Scientist: A proline sits between two tyrosines in a loop of our target, a DNA polymerase beta subunit or possibly one domain of it. A nanobody is modelled against that loop and the nearby helices.

Target sequence: MTKLSISNSDKKILEQILSKYPYRFYAYGSRTKGTARKYSDLDLCYQEEIPSYVLIEIKKDLEESNLPFIVELVNWKYMRPTFQKMIKKDLLPLS

Starting nanobody, numbered sequentially rather than by an antibody scheme: QVQLQESGGGLVQAGGSLRLSCAASGTTVSTNAAGWYRQAPGKEREFVAAILLSGGLAYADSVKGRFTISRDNAKNTVYLQMNSLKPEDTAVYYCAVNDLSPDSSTSKLYWGQGTQVTVSS

A model of the two together, with the target as the first chain:
């Protein structure tokens, strides 16, 4: 069973930021696979195109937050197909 | 329990207009980010328009200048005014609202059932 490897307080910060926007994000990578280190990035992807000016706003909110790690945002559609296939079953929806 | 009910879809000739409504219950549209998405048969769901929590408005490039998102807080309803409709706007349109739990521990993007818009040439 996949579980997001972040503290409850960090999850609240993350959810507060993401709830400002009506888009769905999915986590993948080390924090969904039990291999994350304390300062590992949080890898998020989104499947619907987000206007660039909105995406900049989301990134700014995340960078200015009290989260102790970097949050990477990647458009699913531009990931390499082999990478998409590798991570698809481990995608964890946020919001 | 959050529920979203879309209405206002239908068949319209190219160049025409429709107004979609999304009536919300179990959440308030005045204090949550809301948006519209659409999905045509055989295609992936795509973003159409949003009202951000900041109050800012966002539009997909394909609809900018033709569609307007708005809300009526007294009726707890989100609208999508669609003008100058084209056959490529044919899709099922979905309302979405991002609701953050009172303790901020959980947010969830709720979806309506969709309303069909068909634009004939």
């Amino acid at each position: 069973m996949t579980k997001l490897s972040i503290s409850n307080s960090d999850k609240k910060i993350l959810e507060q930021i993401l709830s400002k926007y009506p888009y769905r994000f999915y986590a993948y990578g080390s924090r969904t696979k039990g291999t994350a280190r304390k300062y590992s990035d949080l890898d998020l992807c989104y499947q619907e195109e987000i206007p660039s000016y909105v995406l900049i706003e989301i990134k700014k909110d995340l960078e200015e937050s009290n989260l102790p790690f970097i949050v990477e945002l990647v458009n699913w559609k531009y990931m390499r197909p082999t990478f998409q296939k590798m991570i698809k079953k481990d995608l964890l929806p946020l919001s | 329990q959050v529920q979203l009910q879309e209405s206002g879809g239908g068949l319209v000739q190219a160049g025409g207009s429709l107004r979609l409504s999304c009536a919300a219950s179990g959440t308030t549209v005045s204090t949550n980010a809301a948006g519209w998405y659409r999905q045509a048969p055989g295609k992936e769901r795509e973003f159409v328009a949003a009202i951000l929590l900041s109050g800012g408005l966002a539009y997909a490039d394909s609809v900018k200048g033709r569609f307007t998102i708005s809300r009526d807080n007294a009726k707890n309803t989100v609208y999508l005014q669609m003008n100058s409709l084209k056959p490529e706007d044919t899709a099922v349109y979905y309302c979405a609202v991002n609701d953050l739990s009172p303790d901020s521990s959980t947010s969830k993007l709720y979806w309506g059932q969709g309303t069909q818009v068909t634009v004939s040439s």

How does it sit?

Colleague: The nanobody's A33, Y37, A50 and L109 gather around that proline, the target's P22. CDR2 reaches the target's Y53 and V54, while CDR3 lies along the helix from K11 to S19. All structures here are predictions, and every effect on binding is computed from them rather than measured.

Scientist: Take that design as the reference. What does A58→V do in CDR2?

Colleague: It underperforms badly in silico. The alanine rests against the target's Y53, and with valine no reliable complex emerges. A branched side chain may be too bulky beside that ring.

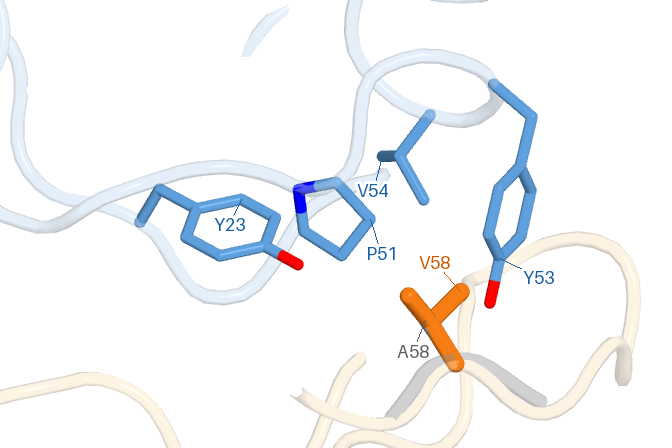
A58→V overlaid on the reference pose, with the old side chain gray, the new one orange and target Y23, P51, Y53 and V54 blue. Only one of the repeated predictions is pictured each time, with dashes for its possible hydrogen bonds; the description keeps to bonds found in a majority of the models.

Scientist: And its neighbor, L57→S?

Colleague: That variant underperforms in silico. The leucine only grazes the target's Y53, yet with serine the placement of the nanobody becomes uncertain. So faint a contact doesn't explain the result.

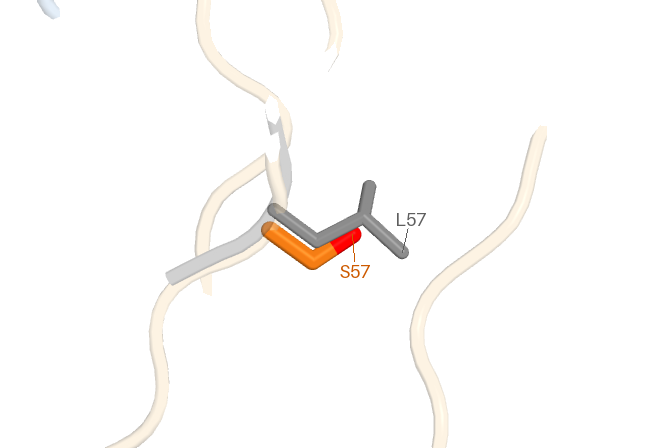
L57→S, with no target residue near enough to draw.

Scientist: What about N98→Y in CDR3?

Colleague: It underperforms by a wide margin in silico. The asparagine hydrogen-bonds to the target's backbone at L18 and Y21 and leans on S19. Tyrosine gives no trustworthy pose, perhaps because its rigid ring cannot bring a donor to those backbone groups.

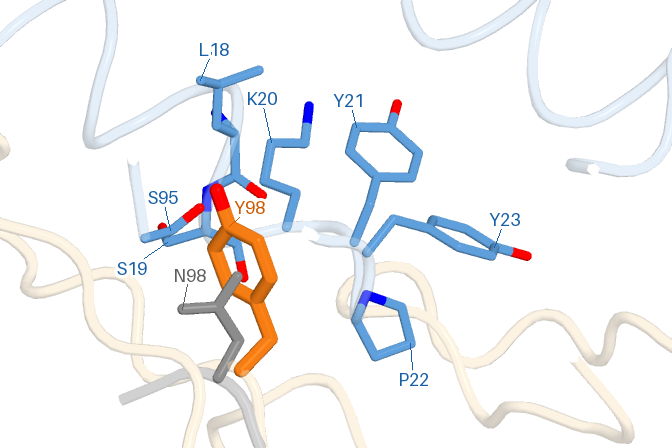
N98→Y overlaid on the reference pose, near target L18 through Y23 and S95.

Scientist: Further along CDR3, how does S107→D fare?

Colleague: In silico it heavily underperforms. The serine hydrogen-bonds to the target's E15 through both backbone and side chain, and touches S19. Aspartate would replace a hydroxyl donor with a negative charge facing a glutamate, a plausible reason why no convincing complex forms.

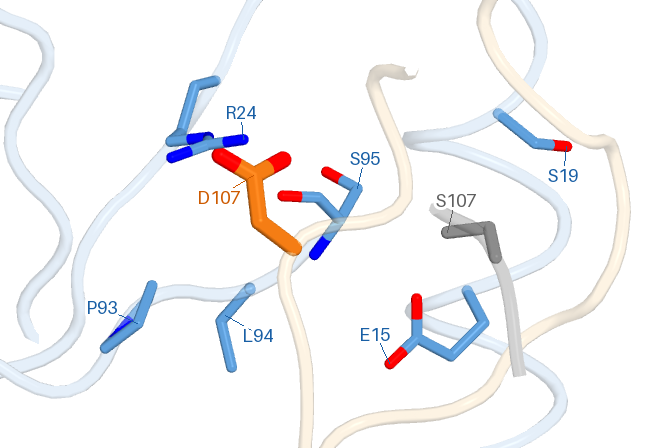
S107→D overlaid on the reference pose, near target E15, S19, R24 and L94.

Scientist: What happens with S104→G in the same loop?

Colleague: This variant outperforms the reference in silico and takes its place. Serine lies against the target's Q16, whereas glycine only brushes K12, E15 and Q16. However, the nanobody's D103 gains a backbone hydrogen bond to the target's K12. Glycine's flexibility may let the loop settle better along the helix.

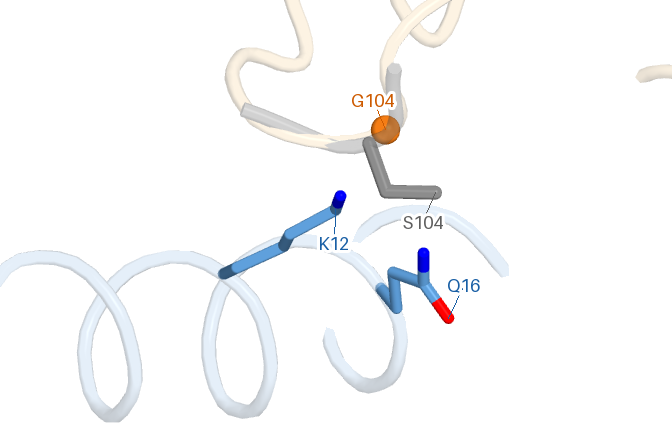
S104→G beside target K12 and Q16.

Scientist: With that glycine in place, what about D103→R next door?

Colleague: It underperforms sharply in silico. The aspartate's backbone bonds to the target's K12, while the arginine variant has no dependable pose. Bringing a positive charge near the target's K11 and K12 may be the trouble.

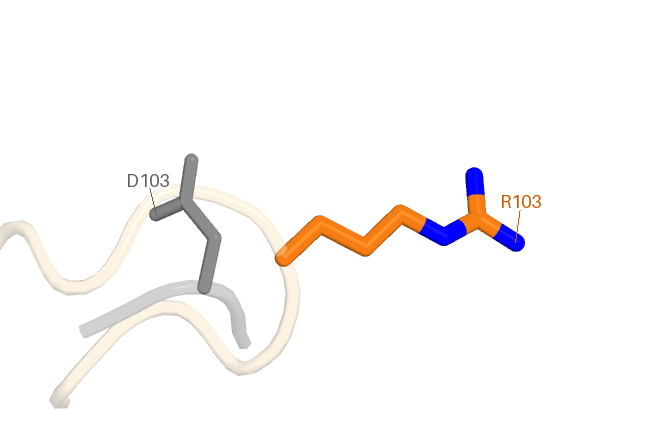
D103→R, with no target residue within drawing range.

Scientist: And T106→R, also in CDR3?

Colleague: The variant underperforms in silico. Threonine lightly touches the target's K11 and E15, and arginine keeps only a glancing contact with E15. No salt bridge appears, so the longer side chain seems to add bulk without finding a partner.

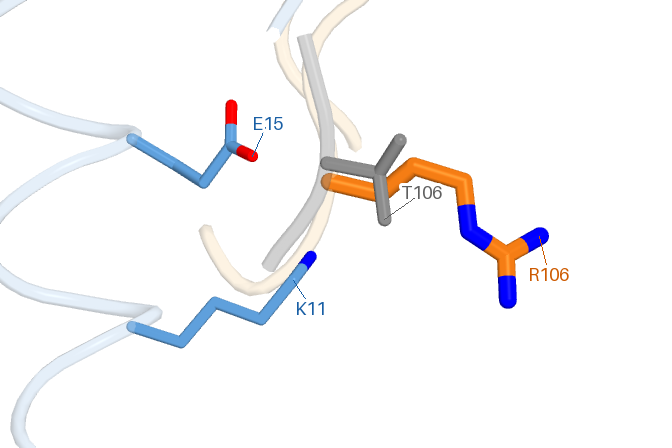
T106→R beside target K11 and E15.

Scientist: Over in CDR1, what does G35→L give?

Colleague: A variant that underperforms severely in silico. The glycine sits just within reach of the target's P22, and leucine leaves the docking unresolved. Having no side chain here probably makes room for the proline.

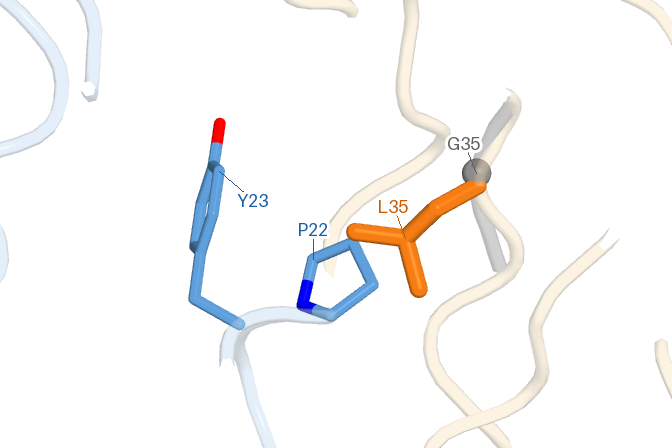
G35→L overlaid on the reference pose, beside target P22 and Y23.

Scientist: How about A33→F, close by?

Colleague: In silico, that greatly underperforms too. Alanine's methyl group nestles against the target's K20, Y21 and P22. With phenylalanine there is no credible pose, which suggests the space is too tight for a ring.

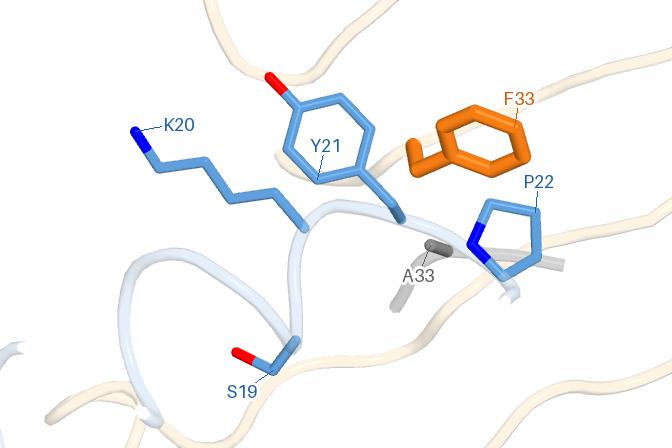
A33→F beside target S19, K20, Y21 and P22.

Scientist: Back in CDR3, what is the effect of L100→I?

Colleague: It underperforms by a long way in silico. Leucine lies on the target's Q16 and S19, and isoleucine yields no reliable arrangement. They are equal in size and similarly greasy, so shape is the likely issue: isoleucine branches closer to the backbone.

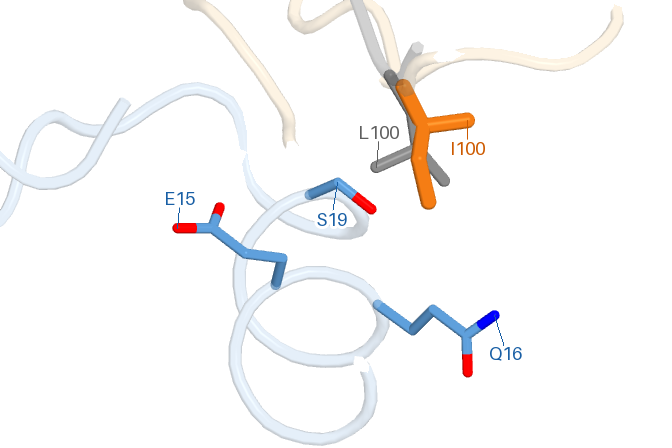
L100→I beside target E15, Q16 and S19.

Scientist: Returning to the nanobody's position 98, what about N98→S?

Colleague: It underperforms in silico. In the current reference, asparagine touches the target's S19 and bonds to the backbone of Y21. Serine bonds to the backbone of S19 instead. It appears too short to keep the link to the proline's loop.

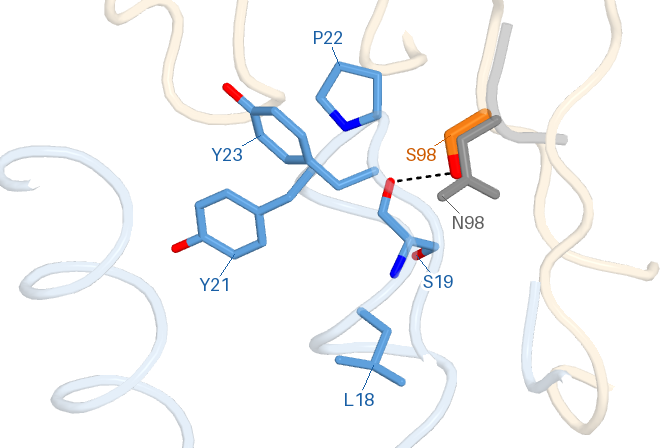
N98→S beside target L18, S19, Y21, P22 and Y23.

Scientist: And N98→E?

Colleague: Glutamate underperforms drastically in silico. Asparagine's contacts with the target's S19 and Y21 give way to an uncertain pose. Backbone carbonyls need hydrogen-bond donors, and a carboxylate offers none, which could account for it.

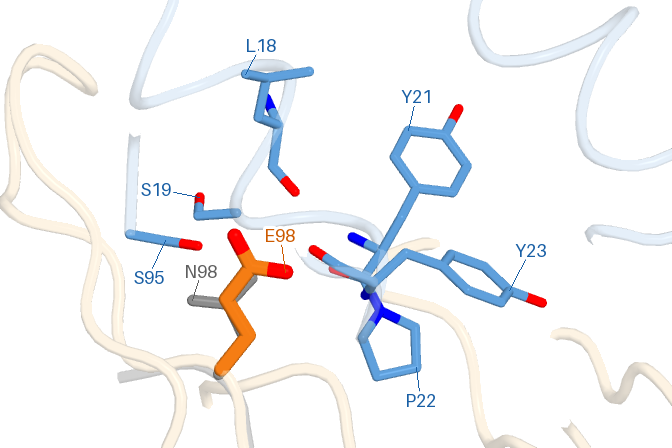
N98→E overlaid on the reference pose, near target L18, S19, Y21, Y23 and S95.

Scientist: And N98→R?

Colleague: Arginine outperforms asparagine in silico, so the reference now carries S104→G + N98→R. The bond to the target's Y21 is exchanged for bonds to the backbone of L18 and Y23, with packing against L18, S19 and P22. A long, flexible chain tipped with donors seems to reach what tyrosine, serine and glutamate cannot.

Other contacts shift too. The nanobody's Y37 gains a hydrogen bond to the target's E48, its F47 meets that same glutamate, and its L57 backbone bonds to the target's Y53. The bond from its D103 to the target's K12 is lost.

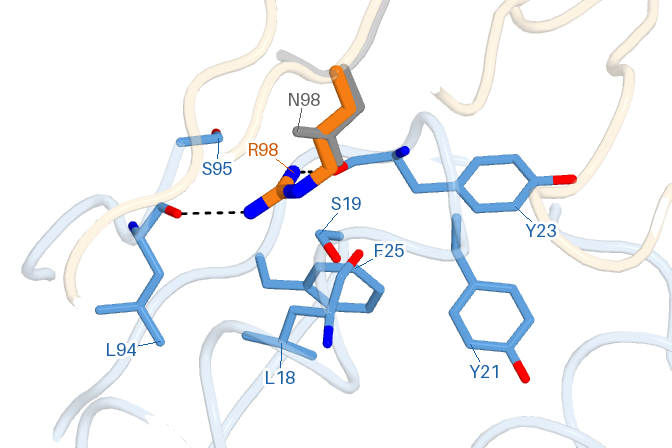
N98→R among target L18, S19, Y21, Y23, F25, L94 and S95.

Scientist: On that background, what does T106→S do?

Colleague: It performs about the same in silico, so threonine stays. The light touch on the target's K11 disappears, the one on E15 remains, and the nanobody's R98 picks up a contact with the target's S95. Threonine's methyl group evidently matters little.

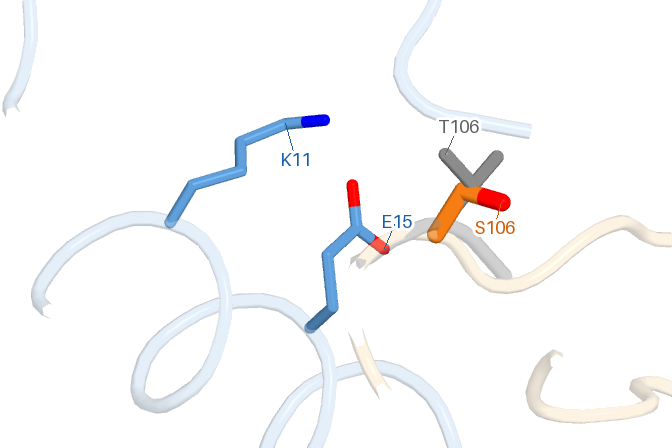
T106→S beside target K11 and E15.

Scientist: What about the adjacent S105→L?

Colleague: In silico it outperforms the reference, and the mutation is carried forward. Serine makes a backbone hydrogen bond to the target's K11 and rests on K12. Leucine keeps both and adds packing against N8 and K11. Lysines have long hydrocarbon stems beneath their charged tips, and these probably give leucine a nonpolar surface to cover.

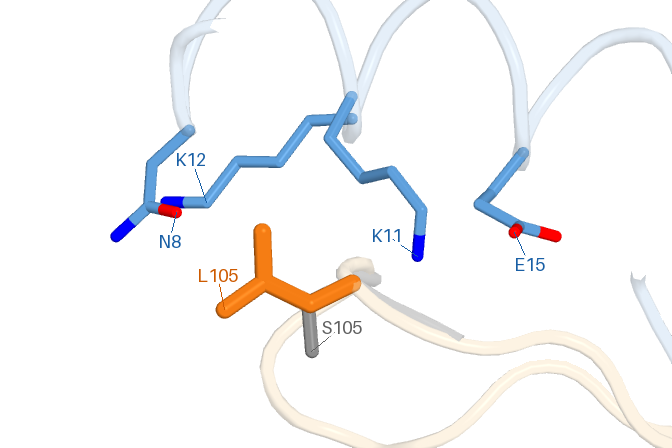
S105→L beside target N8, K11, K12 and E15.

Scientist: And if that position then changes by L105→A?

Colleague: Alanine underperforms leucine in silico. The backbone bond to the target's K11 and the contact with K12 survive, but the packing against N8 and K11 goes. That supports the idea that leucine's reach supplies the predicted gain.

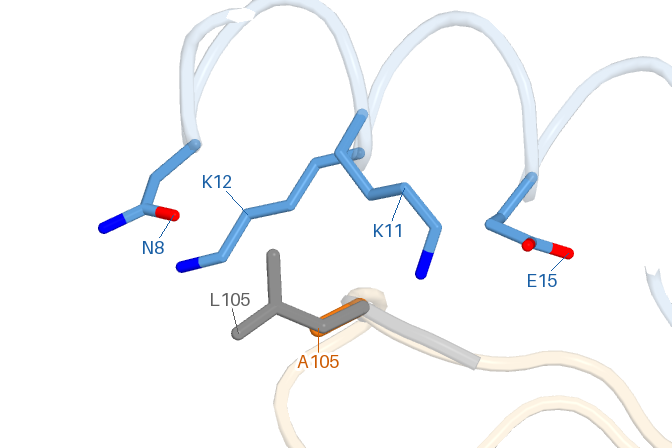
L105→A beside target N8, K11, K12 and E15.

Scientist: How does D103→M compare with the leucine-bearing reference?

Colleague: The two are roughly level in silico, and aspartate is kept. Either residue only skims the target's K12. The negative charge therefore looks dispensable here. Arginine's earlier result may reflect its positive charge, although that variant has a different background.

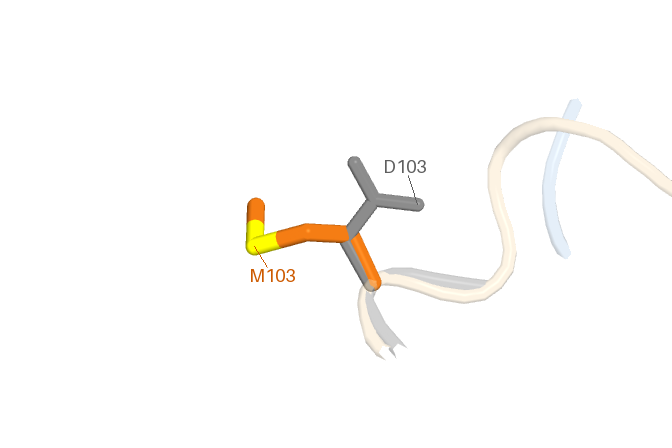
D103→M, with no target residue close enough to show.

Scientist: And T106→W?

Colleague: It strongly underperforms in silico. Where threonine hardly meets the target's K11 and E15, tryptophan presses against both, as well as L4, L14 and L94. Meanwhile the nanobody's A33 loses the target's K20, and its L100 loses E15 and Q16. The ring seems to win its own contacts by levering others apart. With serine neutral and arginine unfavorable, this position appears to prefer something small.

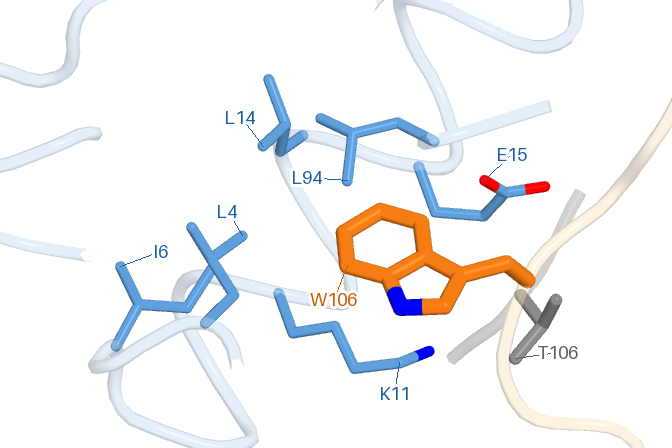
T106→W among target L4, I6, K11, L14, E15 and L94.

Scientist: Which design is best overall, then?

Colleague: The one with N98→R + S104→G + S105→L. It far outperforms the starting nanobody in silico and has a confidently predicted interface, though whether it really binds is unknown.

Final sequence: QVQLQESGGGLVQAGGSLRLSCAASGTTVSTNAAGWYRQAPGKEREFVAAILLSGGLAYADSVKGRFTISRDNAKNTVYLQMNSLKPEDTAVYYCAVRDLSPDGLTSKLYWGQGTQVTVSS

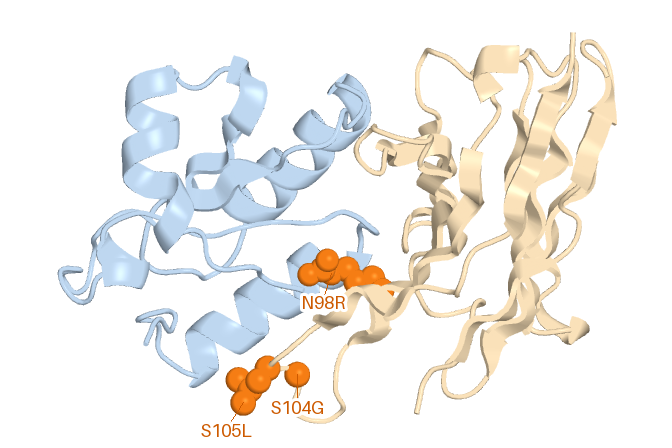
The final complex, with the target pale blue, the nanobody pale orange and the side chains that differ from the start as orange spheres.

Scientist: So what does this target want from a binder?

Colleague: The predictions favor a close fit around the target's P22, with small binder residues at 33 and 35 and a long hydrogen-bond donor at 98. In the final model, that arginine reaches the target's backbone at L18, Y23 and L94. The framework contributes as well, with Y37 and F47 meeting the target's E48, though no variant tests them. In CDR2, the predictions favor keeping L57 and a small A58 beside the target's Y53.

Along the target's helix, they favor leucine at binder position 100, glycine at 104, leucine at 105 to cover the lysine stems, and serine at 107 to donate a hydrogen bond to the target's E15. They disfavor bulk at binder positions 33, 35, 58 and 106, isoleucine at 100, acids at 98 and 107, and arginine at 103. At 98, a ring or a very short side chain is also predicted to fare poorly. Added size seems to pay only where the new side chain reaches the target without displacing the contacts around it.